Client: My target is thioredoxin from Bacillaceae, a small redox protein: MIDLSKEDIARFISTEKTGLIYFYTPICGTCQMASKMLEVVAQLTPTIKIGKADLNYMPELAKQFEVISVPCLLIIKDGVIVEKVFAFHSVLFLQDKVNQHLL
My starting antibody Fv is: VH: QVQLQESGPGLVKPSETLSLTCTVSGGSVSSGSYYWGWIRQPPGKGLEWIGSINSGGSANYNPSLKSRVTISVDTSKNQFSLKMNSMTAADTAVYYCARFRQMLRLLSSGPPAGLFDYWGQGTLVTVSS VL: QSALTQPPSVSGAPGQRVAISCTGSSADTEGLDDVHWYQQLPRTAPKLLIYGGSNRPSGVPDRFSGSQSGTSASLVITGLQPEDEADYFCQSVDKRLSAQVFGTGTKVTVL

Structure prediction before any mutation:
Amino acid sequence: MIDLSKEDIARFISTEKTGLIYFYTPICGTCQMASKMLEVVAQLTPTIKIGKADLNYMPELAKQFEVISVPCLLIIKDGVIVEKVFAFHSVLFLQDKVNQHLL
Amino acid sequence: QVQLQESGPGLVKPSETLSLTCTVSGGSVSSGSYYWGWIRQPPGKGLEWIGSINSGGSANYNPSLKSRVTISVDTSKNQFSLKMNSMTAADTAVYYCARFRQMLRLLSSGPPAGLFDYWGQGTLVTVSS
Amino acid sequence: QSALTQPPSVSGAPGQRVAISCTGSSADTEGLDDVHWYQQLPRTAPKLLIYGGSNRPSGVPDRFSGSQSGTSASLVITGLQPEDEADYFCQSVDKRLSAQVFGTGTKVTVL
């Protein structure tokens, strides 16, 4: 997964427009497992861009995107937030979400 | 396949309060992914956004209507509702409920950018004495 | 009030091309975002036709296309068919008005 700054997210909005943005914080106890699941998803779907963002450096985005908790996965297609995922469950669950919206 | 259906009275007297309910099926109003909106269309005229609400109860309203509009969510019934006070003949319109999807934007304030991807069939509300 | 202006009507014969403009009154510098388009067949609810300026949802024929540049957006229908006779509305968010705004609407007539 690619590390995203706030400036990287701004660039994604203007250029890529389709992919996954994963929000976490270093203190988040469940984010380690969520990150491992998303690394597997990245390997299974190499054509889908997946980035991760530390919400501590961009706390205003929590309000703007209504990221009520971490871990949080935004699924974006053509600039549209098509789903927010807070409960990751499993790699299969996440893969089903990616297939549903992006493939 | 999300479906939305408006329900409520078709006739309202001047100065009274309109109450409409939108029932959602094939999806959930408690989803954090969407806003739920109300749009109206006076007969033979264009579309006017009334407001939108997320599952957490945070709402954005058209400022021209804000003083007399309340939108609410009832997650237990999978519904969201519109209440509009002080109705007049100018409020006669077809009222639609619709699902709103947010665009990814770095905005600081105001309503989110986005689009309405599923609409109810609409219900005509006539304001007449 | 609408911040998005559309022609009241356009017409064309079957098989022809029609274009519908959507122009913001002050969108060249502020408040206006990507434009979305809706088709409203007679006595029906609007249906999403184009989003994000140019993207077609699944099930929308490729004879419908959208483009956007600066303060203006355009919906183009090629190979016009009788079932395309409808009202068409653009929509965007307007930061100055703090509202979702719909265009004034365009009736497409198939001759």
Where is the site?

Consultant: It spans the target's strand around Val80 to Lys84, nearby loops, and helices bearing Ile13 and Phe65. Numbering is sequential along each chain; antibody residues are marked heavy or light, and all others are the target's. These structures and outcomes are predictions, so experiments might disagree.

Client: With tryptophan in place of heavy Tyr35 and isoleucine in place of heavy Leu106, would binding suffer?

Consultant: Yes, predicted binding suffers badly. The tryptophan keeps the hydrogen bond to Glu66 and adds packing there. The isoleucine retains Ala10 but loses Ile13 and Leu61, while heavy Gln102 stops packing against Ile81. Lost hydrophobic contact may outweigh the gain.

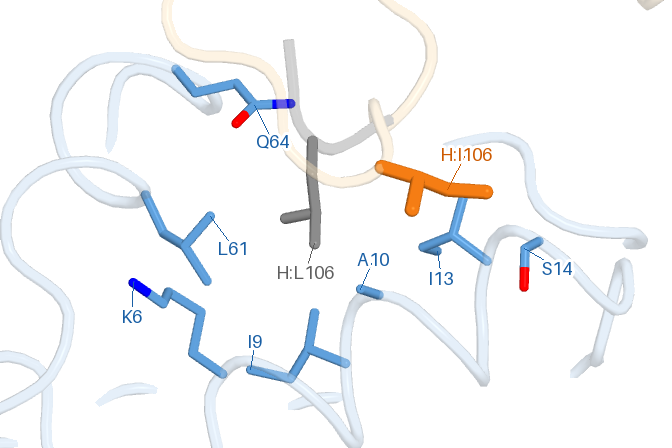
Isoleucine in place of heavy Leu106 near Ala10, Ile13 and Leu61, with the old side chain gray, the new orange and target residues blue. Here and below, any dashes link polar atoms that lie close in one sampled model; the text counts only contacts that most of the models share.

Client: Do lysine in place of heavy Arg101 and tryptophan in place of light Tyr51 strengthen binding?

Consultant: No, modelled binding weakens sharply, with no reliable placement. The arginine originally hydrogen-bonds to Val82's backbone, the tyrosine to Asp78, and both touch Val80. Lysine's shorter reach or the missing hydroxyl could matter.

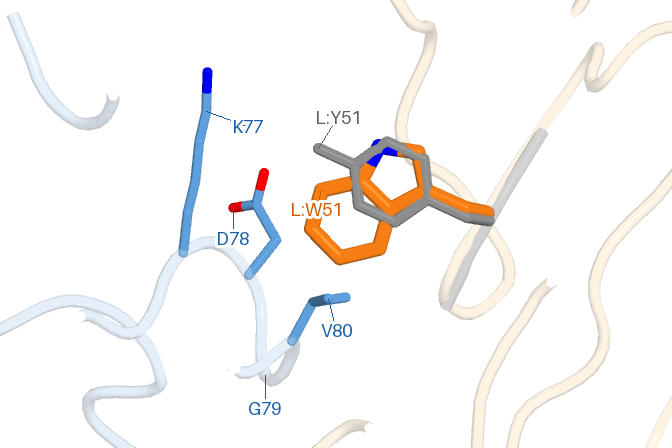
Tryptophan in place of light Tyr51, overlaid on the earlier pose near Asp78 and Val80.

Client: Phenylalanine in place of heavy Tyr35 and tyrosine in place of heavy Arg101 would impair recognition. True?

Consultant: True, predicted recognition is severely impaired, and the pose is uncertain. Phenylalanine lacks the hydroxyl for bonding to Glu66, and a rigid ring may fit poorly where arginine lies along Val80 and Val82.

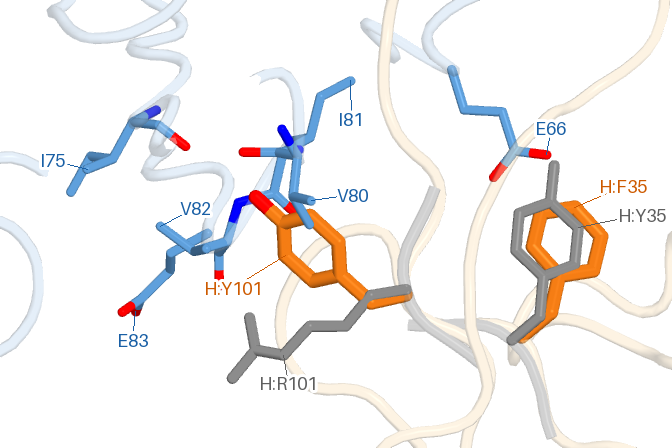
Tyrosine at heavy 101 and phenylalanine at heavy 35, overlaid near Glu66, Val80 and Val82.

Client: Should asparagine in place of heavy Gly32 and tyrosine in place of heavy Ser33 leave binding intact or change it?

Consultant: Change it, much for the worse, the prediction says. Both original residues hydrogen-bond to Lys84, and the serine touches Glu83. Tyrosine might crowd that spot, but no dependable pose shows this.

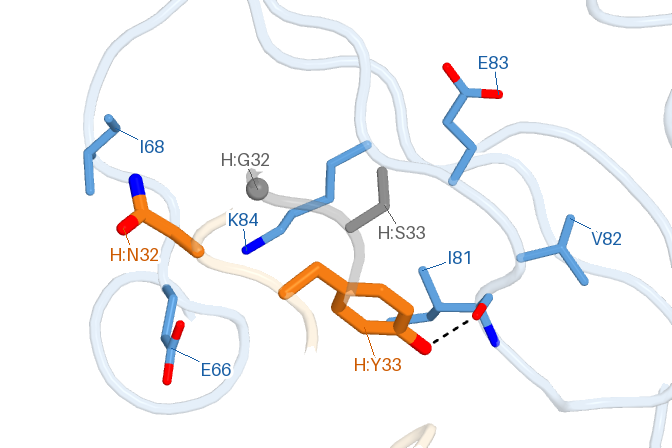
Asparagine at heavy 32 and tyrosine at heavy 33, near Glu83 and Lys84.

Client: Would isoleucine in place of heavy Leu104 and threonine in place of heavy Leu107 hurt binding?

Consultant: Yes, computed binding drops steeply, leaving the pose unresolved. Heavy Leu104 nestles among Phe12, Ile13, Phe65, Ile76 and Ile81, while heavy Leu107's backbone bonds to Gln64. Both replacements branch near the backbone, possibly distorting this CDR-H3 loop.

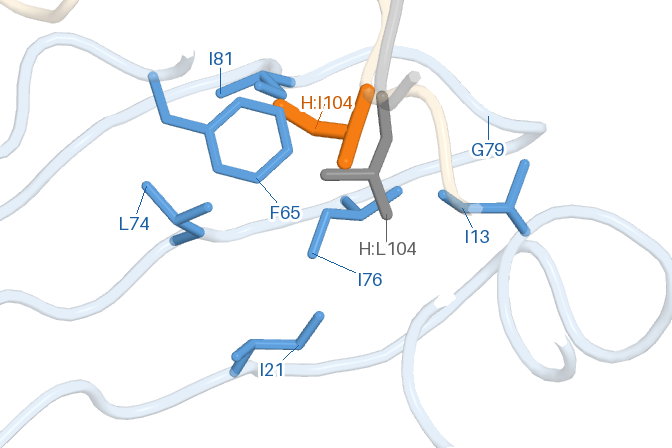
Isoleucine in place of heavy Leu104, overlaid near Ile13, Phe65 and Ile76.

Client: Do glycine in place of heavy Arg101 and isoleucine in place of heavy Leu104 give stronger binding?

Consultant: No, far weaker binding is predicted, without a trustworthy pose. Glycine removes the side chain lying against Val80 and Val82, so isoleucine's own effect remains unclear.

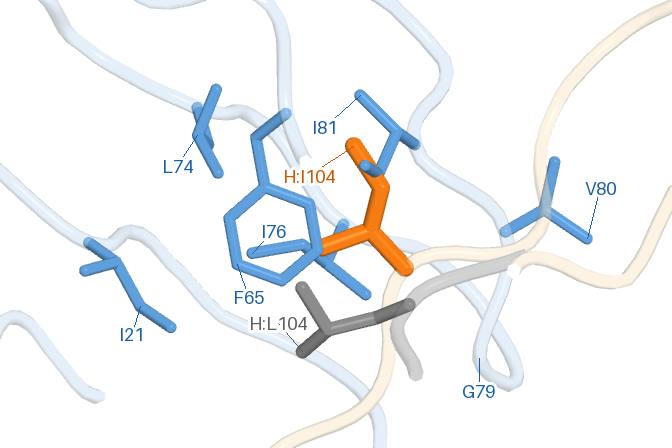
Isoleucine in place of heavy Leu104, overlaid near Phe65, Ile76 and Ile81.

Client: Glycine in place of heavy Ser33 and isoleucine in place of heavy Leu115 would impair recognition. True?

Consultant: True, modelled recognition falls greatly, and placement is unreliable. Glycine has no hydroxyl for Lys84's backbone, and isoleucine may meet Val80 less well than leucine does.

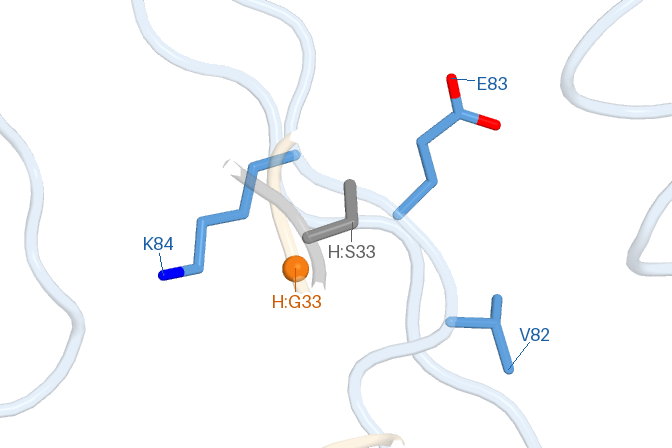
Glycine in place of heavy Ser33, overlaid near Glu83 and Lys84.

Client: Should I expect methionine in place of heavy Leu104 and proline in place of heavy Leu107 to change binding?

Consultant: Expect a large change for the worse, with no settled pose. Methionine may fill leucine's hydrophobic pocket differently, and proline, lacking a backbone NH, could disturb the bond to Gln64.

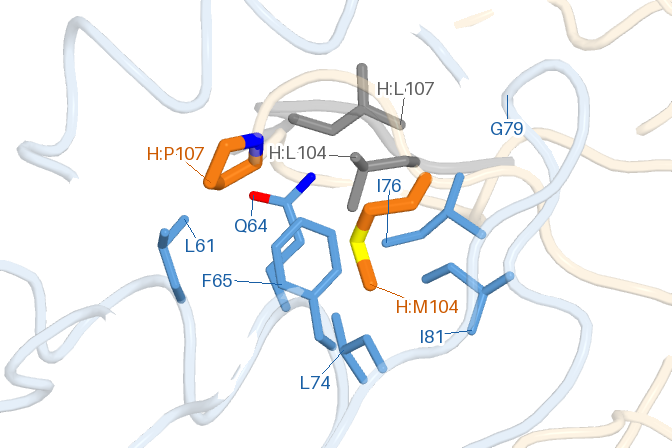
Methionine at heavy 104 and proline at heavy 107, overlaid near Gln64, Phe65 and Ile81.

Client: With lysine in place of heavy Arg105 and arginine in place of heavy Leu106, would binding suffer?

Consultant: Yes, severely in the prediction, and the pose is doubtful. The original arginine bonds to Gln64 through its backbone, which lysine could preserve. Bringing charge to leucine's nonpolar patch of Ala10, Ile13 and Leu61 seems the likelier problem.

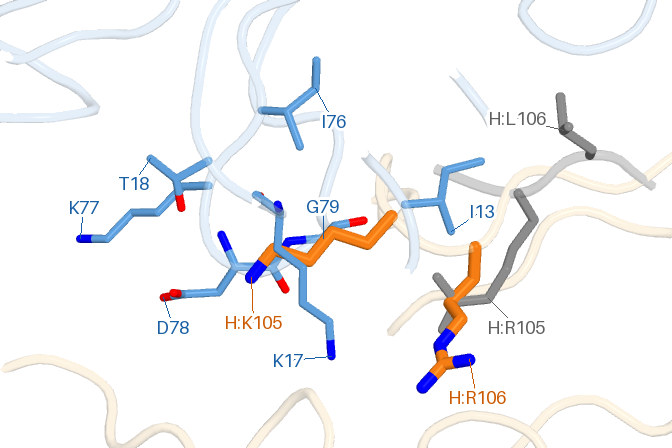
Lysine at heavy 105 and arginine at heavy 106, overlaid near Ile13, Ile76 and Asp78.

Client: Do tyrosine in place of heavy Arg101 and tyrosine in place of heavy Met103 strengthen binding?

Consultant: No, computed binding is much weaker, with no convincing placement. Rings may be too bulky where flexible chains cover Gly79, Val80 and Val82. The starting antibody remains the best design so far.

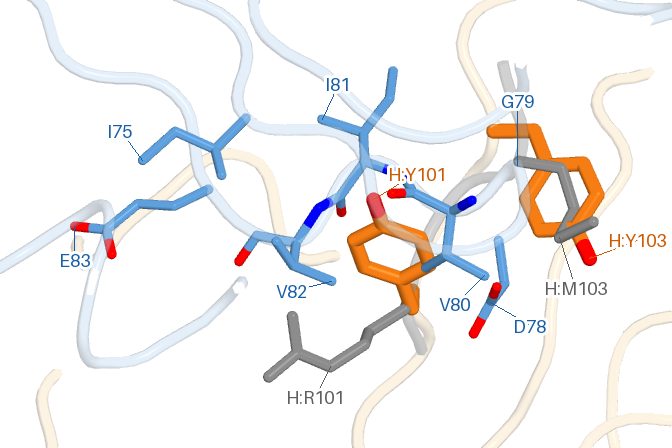
Tyrosines at heavy 101 and 103, overlaid near Gly79, Val80 and Val82.

Client: Serine in place of heavy Asn54 and arginine in place of heavy Gly56 would impair recognition. True?

Consultant: Not true; predicted recognition improves. Serine keeps the hydrogen bond to Glu66, though asparagine's packing and heavy Tyr35's bond there disappear. Arginine's long chain reaches Ile68, where glycine has no steady contact, perhaps more than compensating. Both mutations carry forward as the best design so far.

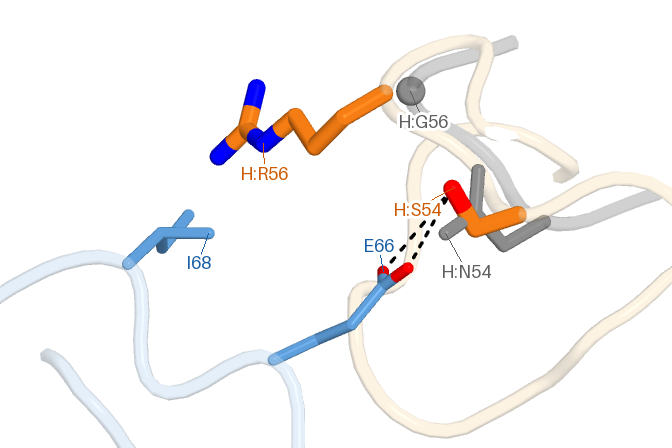
Serine at heavy 54 and arginine at heavy 56, near Glu66 and Ile68.

Client: Should threonine in place of heavy Ser33 and phenylalanine in place of heavy Leu104 leave that design's binding intact?

Consultant: No, modelled binding becomes far worse. The pose shifts: threonine trades Glu83 and Lys84 for Phe86, and phenylalanine holds no steady contact, perhaps ill-shaped for leucine's pocket. Heavy Gly32 also loses its bond to Lys84, heavy Arg101 its bond to Val82, and heavy Leu106 its contact with Ala10.

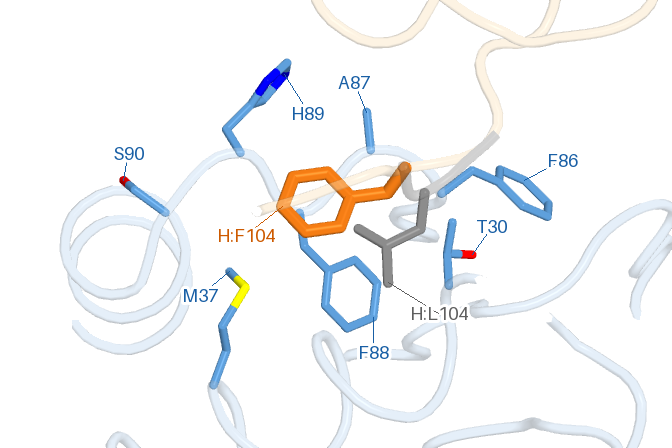
Phenylalanine in place of heavy Leu104 near Met37, Phe86 and Phe88, with the old binder overlaid on the new pose.

Client: Would phenylalanine in place of heavy Tyr34 and serine in place of heavy Met103 hurt binding?

Consultant: Yes, predicted binding suffers. The tyrosine only brushes Val82, and phenylalanine makes no lasting contact. Serine merely grazes Gly79, Val80 and their neighbors, probably too short to replace methionine's packing.

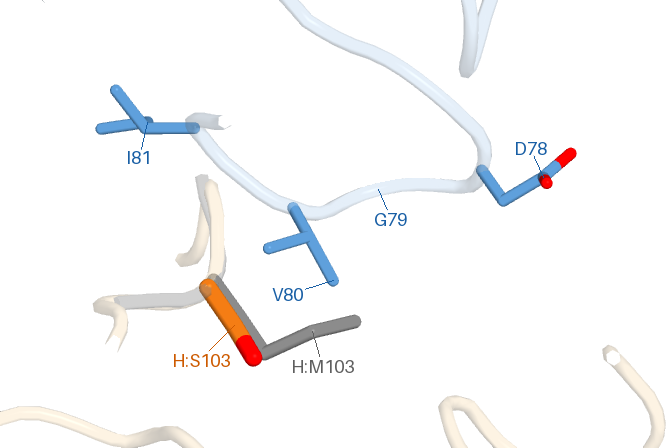
Serine in place of heavy Met103, near Gly79 and Val80.

Client: Do proline in place of heavy Ser33 and lysine in place of heavy Arg56 give stronger binding?

Consultant: No, computed binding weakens greatly, and the pose is unclear. Proline cannot donate serine's hydrogen bond to Lys84, and lysine may cover Ile68 less well.

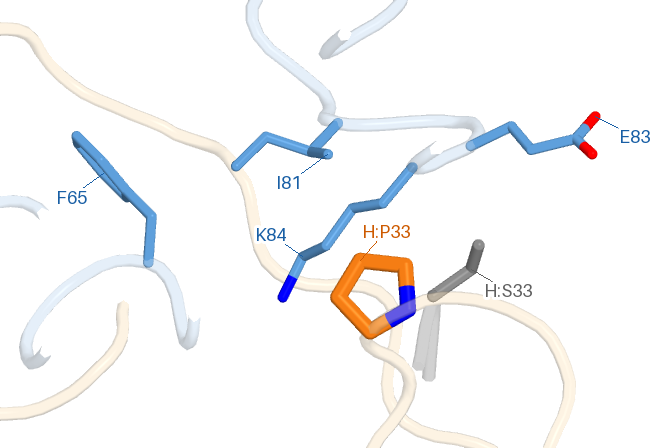
Proline in place of heavy Ser33, overlaid near Glu83 and Lys84.

Client: Proline in place of heavy Gly32 and phenylalanine in place of heavy Leu115 would impair recognition. True?

Consultant: Not true; modelled recognition improves on the best design so far. Proline keeps the backbone bond to Lys84 and adds packing against Phe86. Phenylalanine rests against Val80, which leucine by now only skims. These nonpolar gains plausibly outweigh heavy Arg101's lost bond to Val82. Both mutations carry forward.

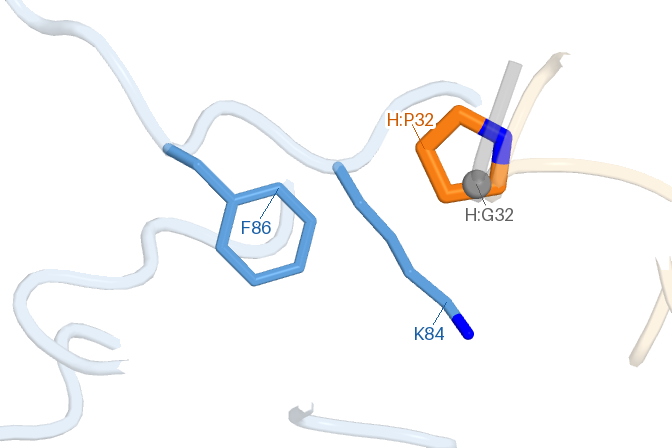
Proline in place of heavy Gly32, near Lys84 and Phe86.

Client: Should I expect tyrosine in place of heavy Met103 and lysine in place of light Asn55 to change binding?

Consultant: Expect a change, much for the worse. Tyrosine still packs against Gly79 and Val80, and lysine contacts Asp78 more fully than asparagine does. The contacts don't explain this loss.

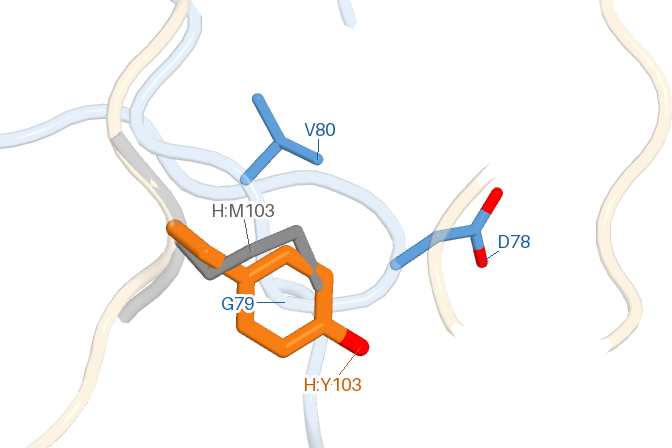
Tyrosine in place of heavy Met103, near Asp78, Gly79 and Val80.

Client: Which design is best overall?

Consultant: The one with heavy Pro32, Ser54, Arg56 and Phe115, predicted to bind far better than the start, with a confident interface: VH: QVQLQESGPGLVKPSETLSLTCTVSGGSVSSPSYYWGWIRQPPGKGLEWIGSISSRGSANYNPSLKSRVTISVDTSKNQFSLKMNSMTAADTAVYYCARFRQMLRLLSSGPPAGFFDYWGQGTLVTVSS VL: QSALTQPPSVSGAPGQRVAISCTGSSADTEGLDDVHWYQQLPRTAPKLLIYGGSNRPSGVPDRFSGSQSGTSASLVITGLQPEDEADYFCQSVDKRLSAQVFGTGTKVTVL

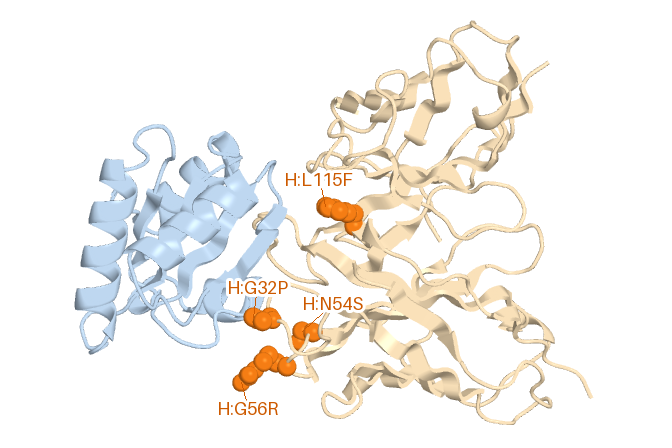
The final complex, target pale blue and binder pale orange, with changed side chains as orange spheres.

Client: What does this target want?

Consultant: The predictions favor a hydrophobic CDR-H3: heavy Leu104 against Ile13, Phe65, Ile76 and Ile81, heavy Leu106 over Ala10 and Leu61, and heavy Met103 and Phe115 at Val80, alongside heavy Arg101 and light Tyr51. Hydrogen bonds tie heavy Gln102 to Gln64 and Ile81, heavy Leu104 to Gly79, and heavy Leu107 to Gln64.

Around that core, they favor small hydroxyl side chains at heavy 33 and 54, for Lys84 and Glu66, with heavy Pro32 against Phe86 and long heavy Arg56 reaching Ile68. They disfavor replacing heavy Ser33, Arg101, Met103, Leu104 or Leu106, even with similar residues, though every mutation comes paired, so individual credit and blame remain inferences.